# Mutating a helical minibinder against a thioredoxin

Target, a thioredoxin from the Terrabacteria group: MGRPREPLAVEVLTPLLATWRATRVREWSQARGDYYRLWQLLDAIAERFRGRVTVYIVDPVSLPGVLRITRHRIRGFPAFVIGGREKYTGWDLEELARRIERRLAED

Starting design, a 70-residue minibinder: DEEPEFSEDSYYIFMGLLQKMKELHEKAKAGDKAAAEELEKLKKAFIEFASMGGISPEEAMEMIEKVISQ

The site is a largely hydrophobic patch of target helices and loops, including Pro15, Val61, Leu63, Val66, Ile69 and Phe77, with Thr70, Arg73 and Arg75 alongside. The binder meets it with helices 1 and 2. All structures and outcomes here are computational predictions, untested by experiment.

Every mutation is in the binder. Each mutant is made from, and compared with, the best design so far, called the working design.

## 1. S10A, G16K, E48K

On helix 1, Ser10 grazes target Arg75 and Phe77, and Gly16 grazes Val61. On helix 2, Glu48 rests on target Thr70. The mutant is predicted to be deleterious. Ala10 and Lys48 keep the old contacts, while Lys16 packs on target Val61 but sits near Arg24, where like charges may repel. Binder Ile13 and Phe49 also lose hold of target Ile69 and Val66, respectively.

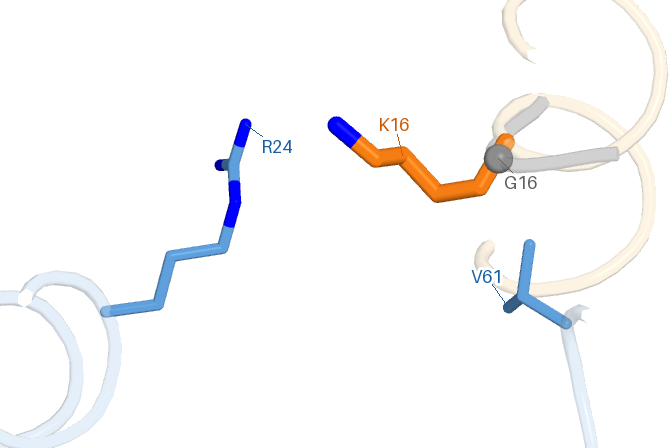
G16K near target Arg24 and Val61, with the old side chain gray, the new one orange and target residues blue. The close-ups each come from a single predicted structure, whose polar contacts are dashed; the text follows the consensus of the predictions, so the two can differ.

## 2. P4Y, E48T, M52W

Pro4, in a loop, brushes target Arg75, and Glu48 touches Thr70. Met52, on helix 2, lies against target Ile69, Thr70, Arg73 and Arg75, with a backbone hydrogen bond to Arg75. These mutations are predicted to weaken binding greatly. Tyr4 packs on Arg75 and Thr48 on Thr70, but Trp52 loses both links to Arg75, and binder Lys20 leaves target Ser62. A rigid indole may fit here less well than flexible methionine.

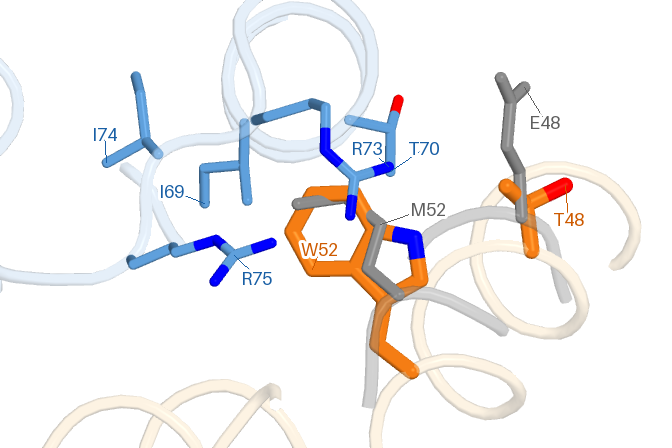
M52W and E48T with target Ile69, Thr70, Arg73, Ile74 and Arg75.

## 3. G16H, K41R, A45R

Gly16 only skims target Val61, while Lys41 and Ala45 of helix 2 pack on Leu63 and Val66, respectively. The combination is predicted to be strongly deleterious, and no reliable pose emerges. Arg45 plausibly puts too much bulk and charge against a hydrophobic valine.

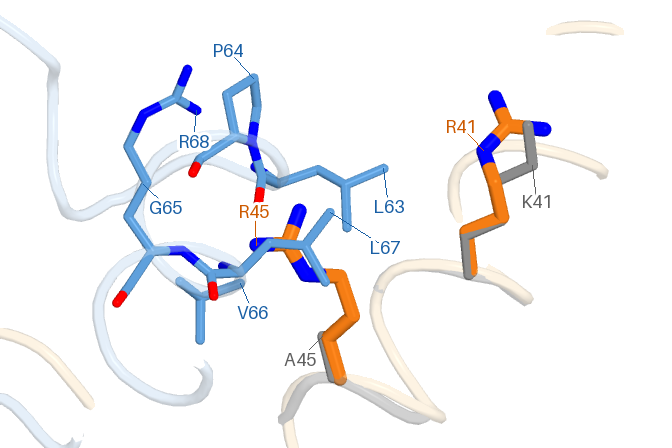
A45R and K41R, overlaid on the working design's pose, near target Leu63, Val66 and Arg68.

## 4. I13Q, L17H, K20S

All three positions are on helix 1. Ile13 contacts target Pro60, Val61, Ile69 and Phe77; Leu17 contacts Val61, Ser62 and Val66; Lys20 touches Ser62. Binding is predicted to weaken sharply, leaving the binder's placement uncertain. Polar side chains at 13 and 17 probably cover this nonpolar surface poorly.

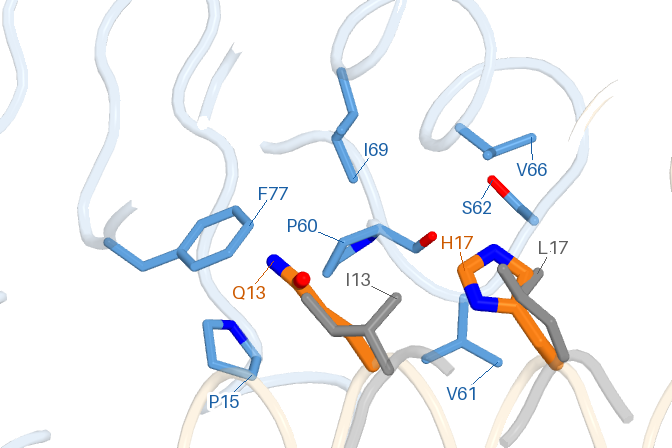
I13Q and L17H, overlaid on the working design's pose, near target Pro60, Val61, Val66, Ile69 and Phe77.

## 5. D9W, Y12S, E48H

Asp9, on helix 1, lies on target Pro15 and Phe77. Nearby Tyr12 touches target Thr19, and Glu48 meets Thr70. This mutant is predicted to be highly deleterious. With no dependable complex to inspect, the cause is unclear, though two acids are lost from the face opposite an arginine-rich target.

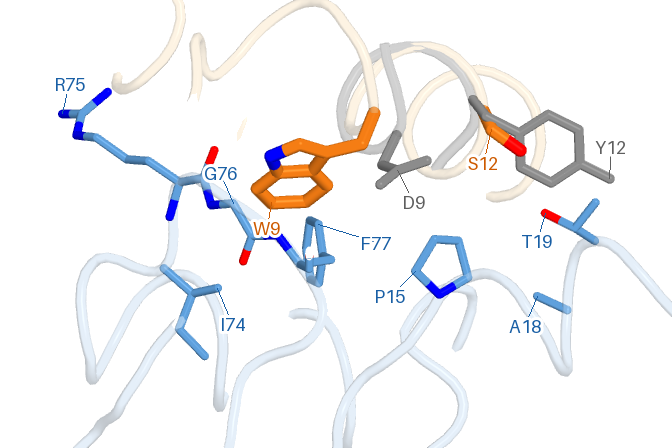
D9W and Y12S, overlaid on the working design's pose, near target Pro15, Thr19 and Phe77.

## 6. D9M, Y12D, M52S

Asp9 sits against target Pro15 and Phe77, Tyr12 against Thr19, and Met52 against Ile69, Thr70, Arg73 and Arg75. The prediction is for much weaker binding, with no trustworthy pose. Serine is probably too short to replace methionine's packing, although the other mutations may contribute.

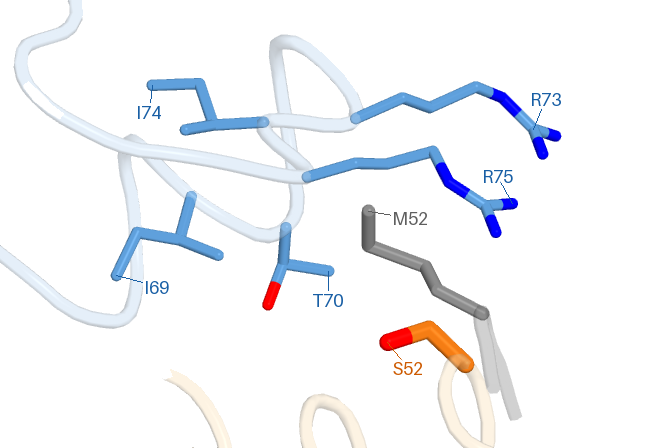
M52S with target Ile69, Thr70, Arg73, Ile74 and Arg75.

## 7. D9E, I13L, L17F

Asp9 touches target Pro15 and Phe77, while Ile13 and Leu17 cover the patch around Val61. Each mutation preserves the side chain's charge or hydrophobicity, yet the set is predicted to be severely deleterious. The binder cannot be placed with confidence, which suggests that shape matters at 13 or 17 as well as hydrophobicity.

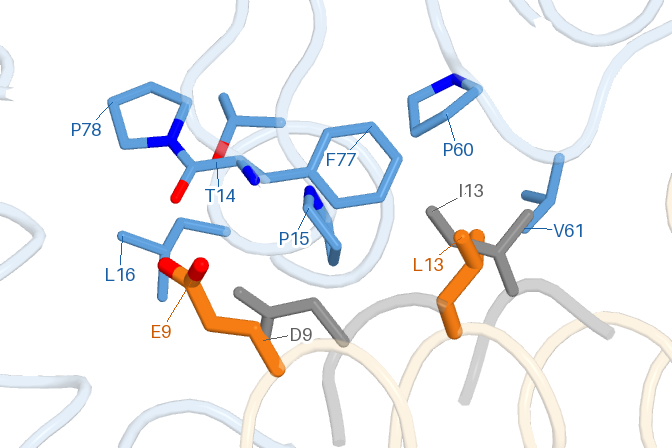
I13L and D9E near target Pro15, Pro60, Val61 and Phe77.

## 8. I13Y, A45G, E48A

Ile13 nestles among target Pro60, Val61, Ile69 and Phe77, Ala45 faces Val66, and Glu48 faces Thr70. The mutant is predicted to weaken binding by a wide margin and has no well-defined pose. Tyrosine may overfill the isoleucine's space, and glycine both removes a packing methyl group and tends to destabilize helices.

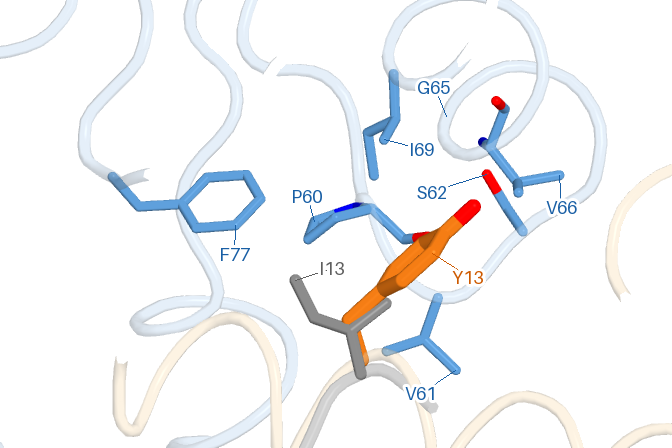
I13Y, overlaid on the working design's pose, near target Pro60, Val61, Ile69 and Phe77.

## 9. D1E, Y12R, L42F

The N-terminal Asp1 has no lasting target contact. Tyr12 lies on target Thr19, and Leu42 of helix 2 on Leu63. Together the mutations are predicted to be deleterious. Glu1 stays free, Arg12 forms a salt bridge with target Glu27, and Phe42 reaches Ser62 as well as Leu63. Binder Lys20 loses Ser62, but these contacts do not clearly explain the decline.

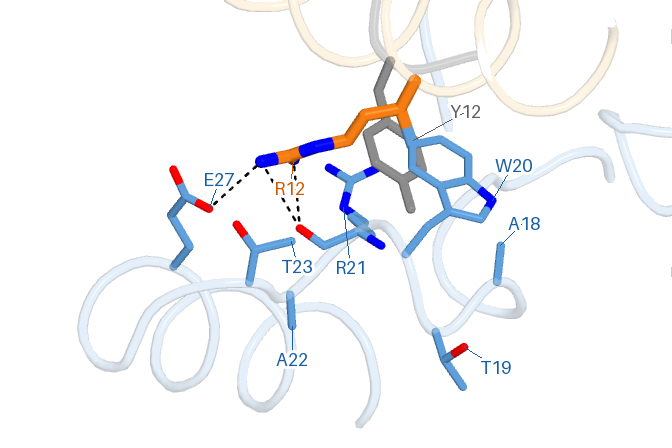
Y12R near target Thr19, Arg21 and Glu27.

## 10. G16K, L42R, E48R

Gly16 lightly touches target Val61, Leu42 packs on Leu63, and Glu48 on Thr70. A large loss of binding is predicted, and no convincing complex forms. Three new positive charges probably suit this hydrophobic, arginine-bordered site badly.

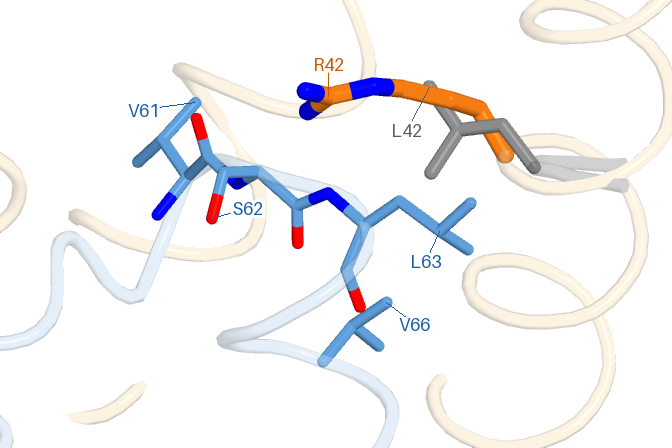
L42R, overlaid on the working design's pose, near target Val61, Ser62, Leu63 and Val66.

## 11. D1E, P4R, Y12R

Asp1 makes no steady contact, Pro4 brushes target Arg75, and Tyr12 rests on Thr19. This mutant is predicted to be neutral. Glu1 and Arg4 find no stable partner, Arg12 only grazes target Glu27, and binder Lys20 again leaves Ser62. Mutant 9 shares D1E and Y12R, so L42F is the likelier culprit there, unless P4R compensates here.

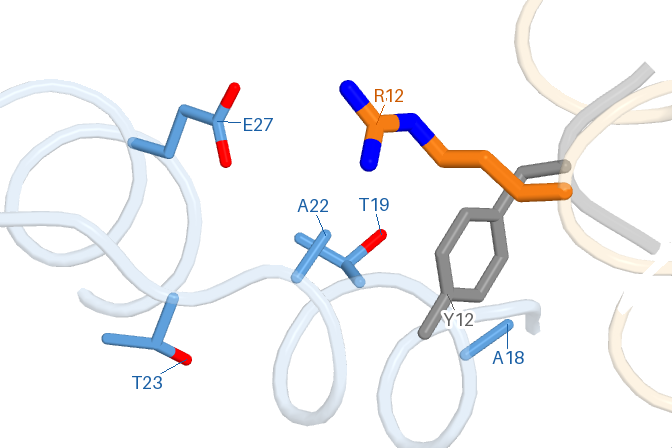
Y12R near target Thr19, Thr23 and Glu27.

## 12. L42W, E48Q, M52T

Along helix 2, Leu42 contacts target Leu63, Glu48 contacts Thr70, and Met52 spans Ile69, Thr70, Arg73 and Arg75. The changes are predicted to be strongly deleterious, leaving the pose unresolved. Tryptophan may be too bulky at 42, and threonine likely lacks the reach needed at 52.

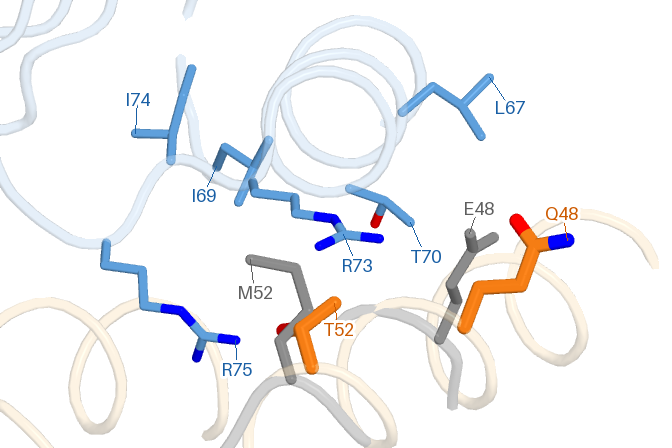
M52T and E48Q near target Ile69, Thr70, Arg73 and Arg75.

## 13. D9E, K20L, K41Q

Asp9 packs on target Pro15 and Phe77, Lys20 on Ser62, and Lys41 on Leu63. The mutant is predicted to strengthen binding and becomes the working design. Glu9 and Gln41 keep the old contacts, Leu20 packs on target Arg21, and binder Glu23 gains a salt bridge to that arginine. Removing two lysines may ease repulsion from the target, though no mutation can be credited alone. D9E is tolerated here, which points to I13L or L17F as the trouble in mutant 7.

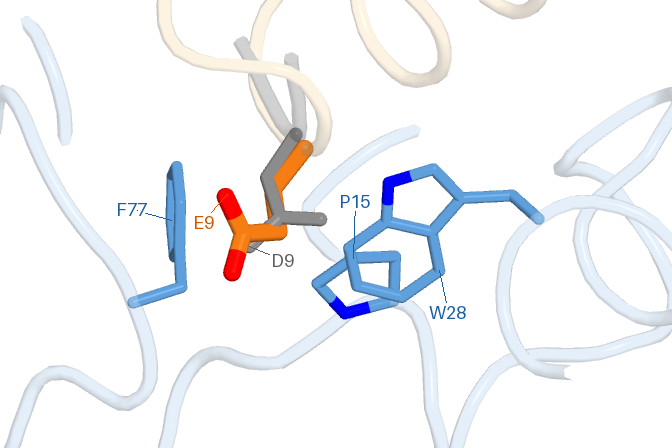
D9E with target Pro15, Trp28 and Phe77.

## 14. E8V, L17M, F49M

In the new working design, Glu8 of helix 1 touches target Trp28. Leu17 lies on target Val61, Ser62 and Val66, and Phe49 of helix 2 on Val66 and Ile69. Binding is predicted to be far weaker, with no reliable placement. Two flexible methionines may cover Val66 less snugly than leucine and phenylalanine do, and an acid is lost too.

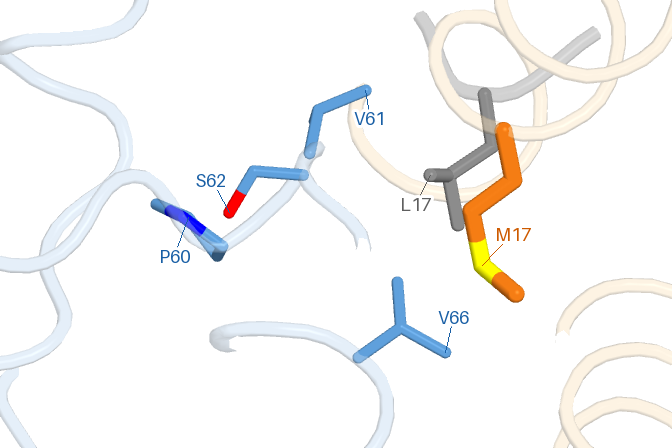
L17M with target Pro60, Val61, Ser62 and Val66.

## 15. Y12W, M15Y, L17I

Tyr12 now rests on target Arg24 and Trp28. Met15, also on helix 1, has no regular partner, and Leu17 covers target Val61, Ser62 and Val66. The mutations are predicted to be neutral and are not kept. Trp12 shifts to target Pro15 and Val61, Tyr15 stays out of contact, and binder Leu20 loses Arg21. Ile17 retains leucine's contacts, suggesting that a branched aliphatic residue of this size fits.

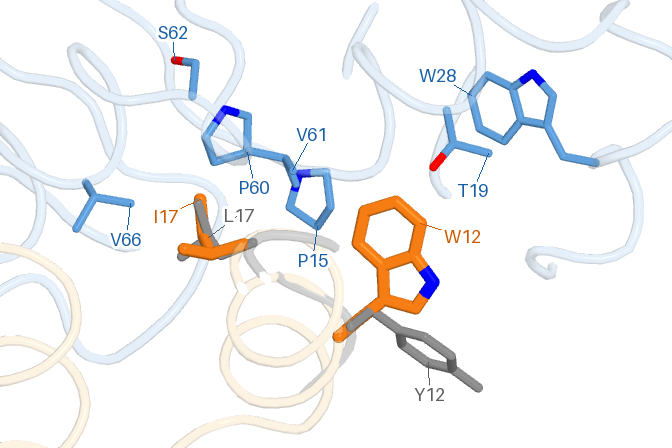
L17I and Y12W near target Pro15, Trp28, Val61, Ser62 and Val66.

## 16. P4G, Y12F, E48D

Pro4 skims target Arg75, Tyr12 packs on Arg24 and Trp28, and Glu48 on Thr70. This set is predicted to be beneficial and is carried into the working design. Gly4 has no steady contact, Phe12 keeps only Trp28, and Asp48 stays on Thr70. Aromatic packing and negative charge are both preserved, but the contacts do not account for the gain.

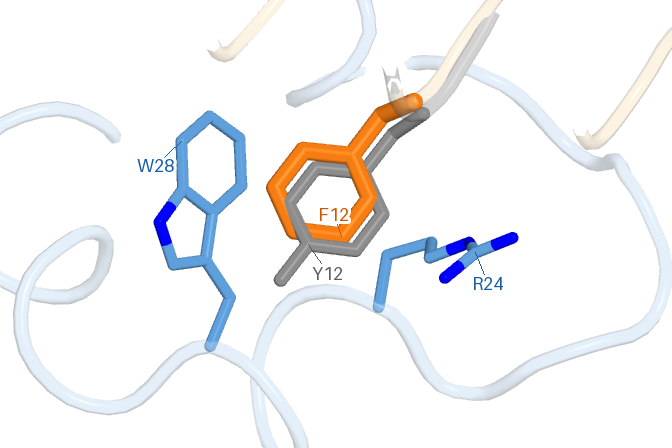
Y12F with target Arg24 and Trp28.

## 17. S10F, G54I, S69A

Ser10 grazes target Arg75 and Phe77. Neither Gly54, in a loop, nor Ser69, on helix 3, holds a target contact. The mutant is predicted to weaken binding and is set aside. Phe10 packs on target Ile74, Arg75 and Phe77, while Ile54 and Ala69 remain unengaged. The added packing does not explain the loss; replacing a loop glycine may strain the binder's backbone.

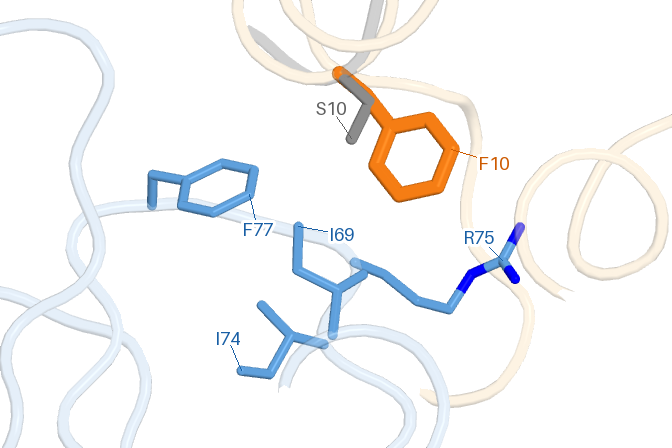
S10F with target Ile69, Ile74, Arg75 and Phe77.

## The final design and what the target favors

Mutant 16 is the best design overall: DEEGEFSEESYFIFMGLLQLMKELHEKAKAGDKAAAEELEQLKKAFIDFASMGGISPEEAMEMIEKVISQ

It carries P4G, D9E, Y12F, K20L, K41Q and E48D. It is predicted to improve on the starting design, and its interface is modelled with confidence.

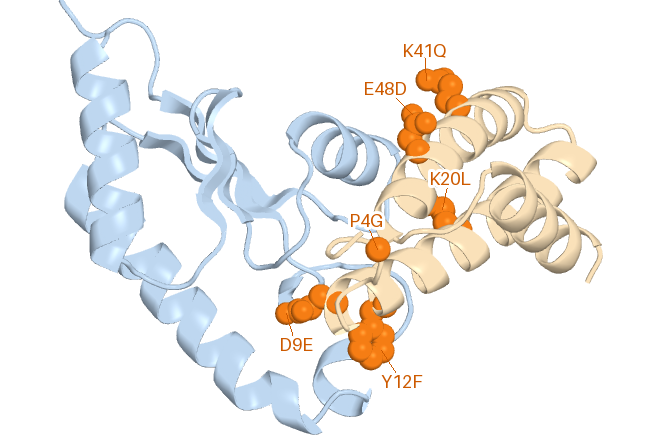
The final complex, with the target pale blue, the binder pale orange and side chains that differ from the start as orange spheres.

The predictions favor a closely fitted hydrophobic center, although mutations always came in threes and single-position preferences are inferred. Binder Ile13 covers target Pro15, Pro60, Val61, Ile69 and Phe77, and leucine or isoleucine at 17 covers Val61, Ser62 and Val66. On helix 2, Leu42 meets target Leu63, small Ala45 meets Val66, and Phe49 meets Val66 and Ile69. Long, flexible Met52 spans target Ile69, Thr70, Arg73 and Arg75 and hydrogen-bonds to Arg75 through its backbone.

Around this center, the predictions favor acidic or neutral side chains. Binder Glu3 and Glu23 form salt bridges with target Arg75 and Arg21, respectively, Glu9 lies on Pro15 and Phe77, Gln41 on Leu63, and an acid at 48 on Thr70. Position 12 is more forgiving, with phenylalanine against target Trp28 in the best design.

The predictions argue against replacing Ile13 or Met52, placing polar or aromatic residues at 17, enlarging 16, 42 or 45, and putting positive charge at 16, 42, 45 or 48.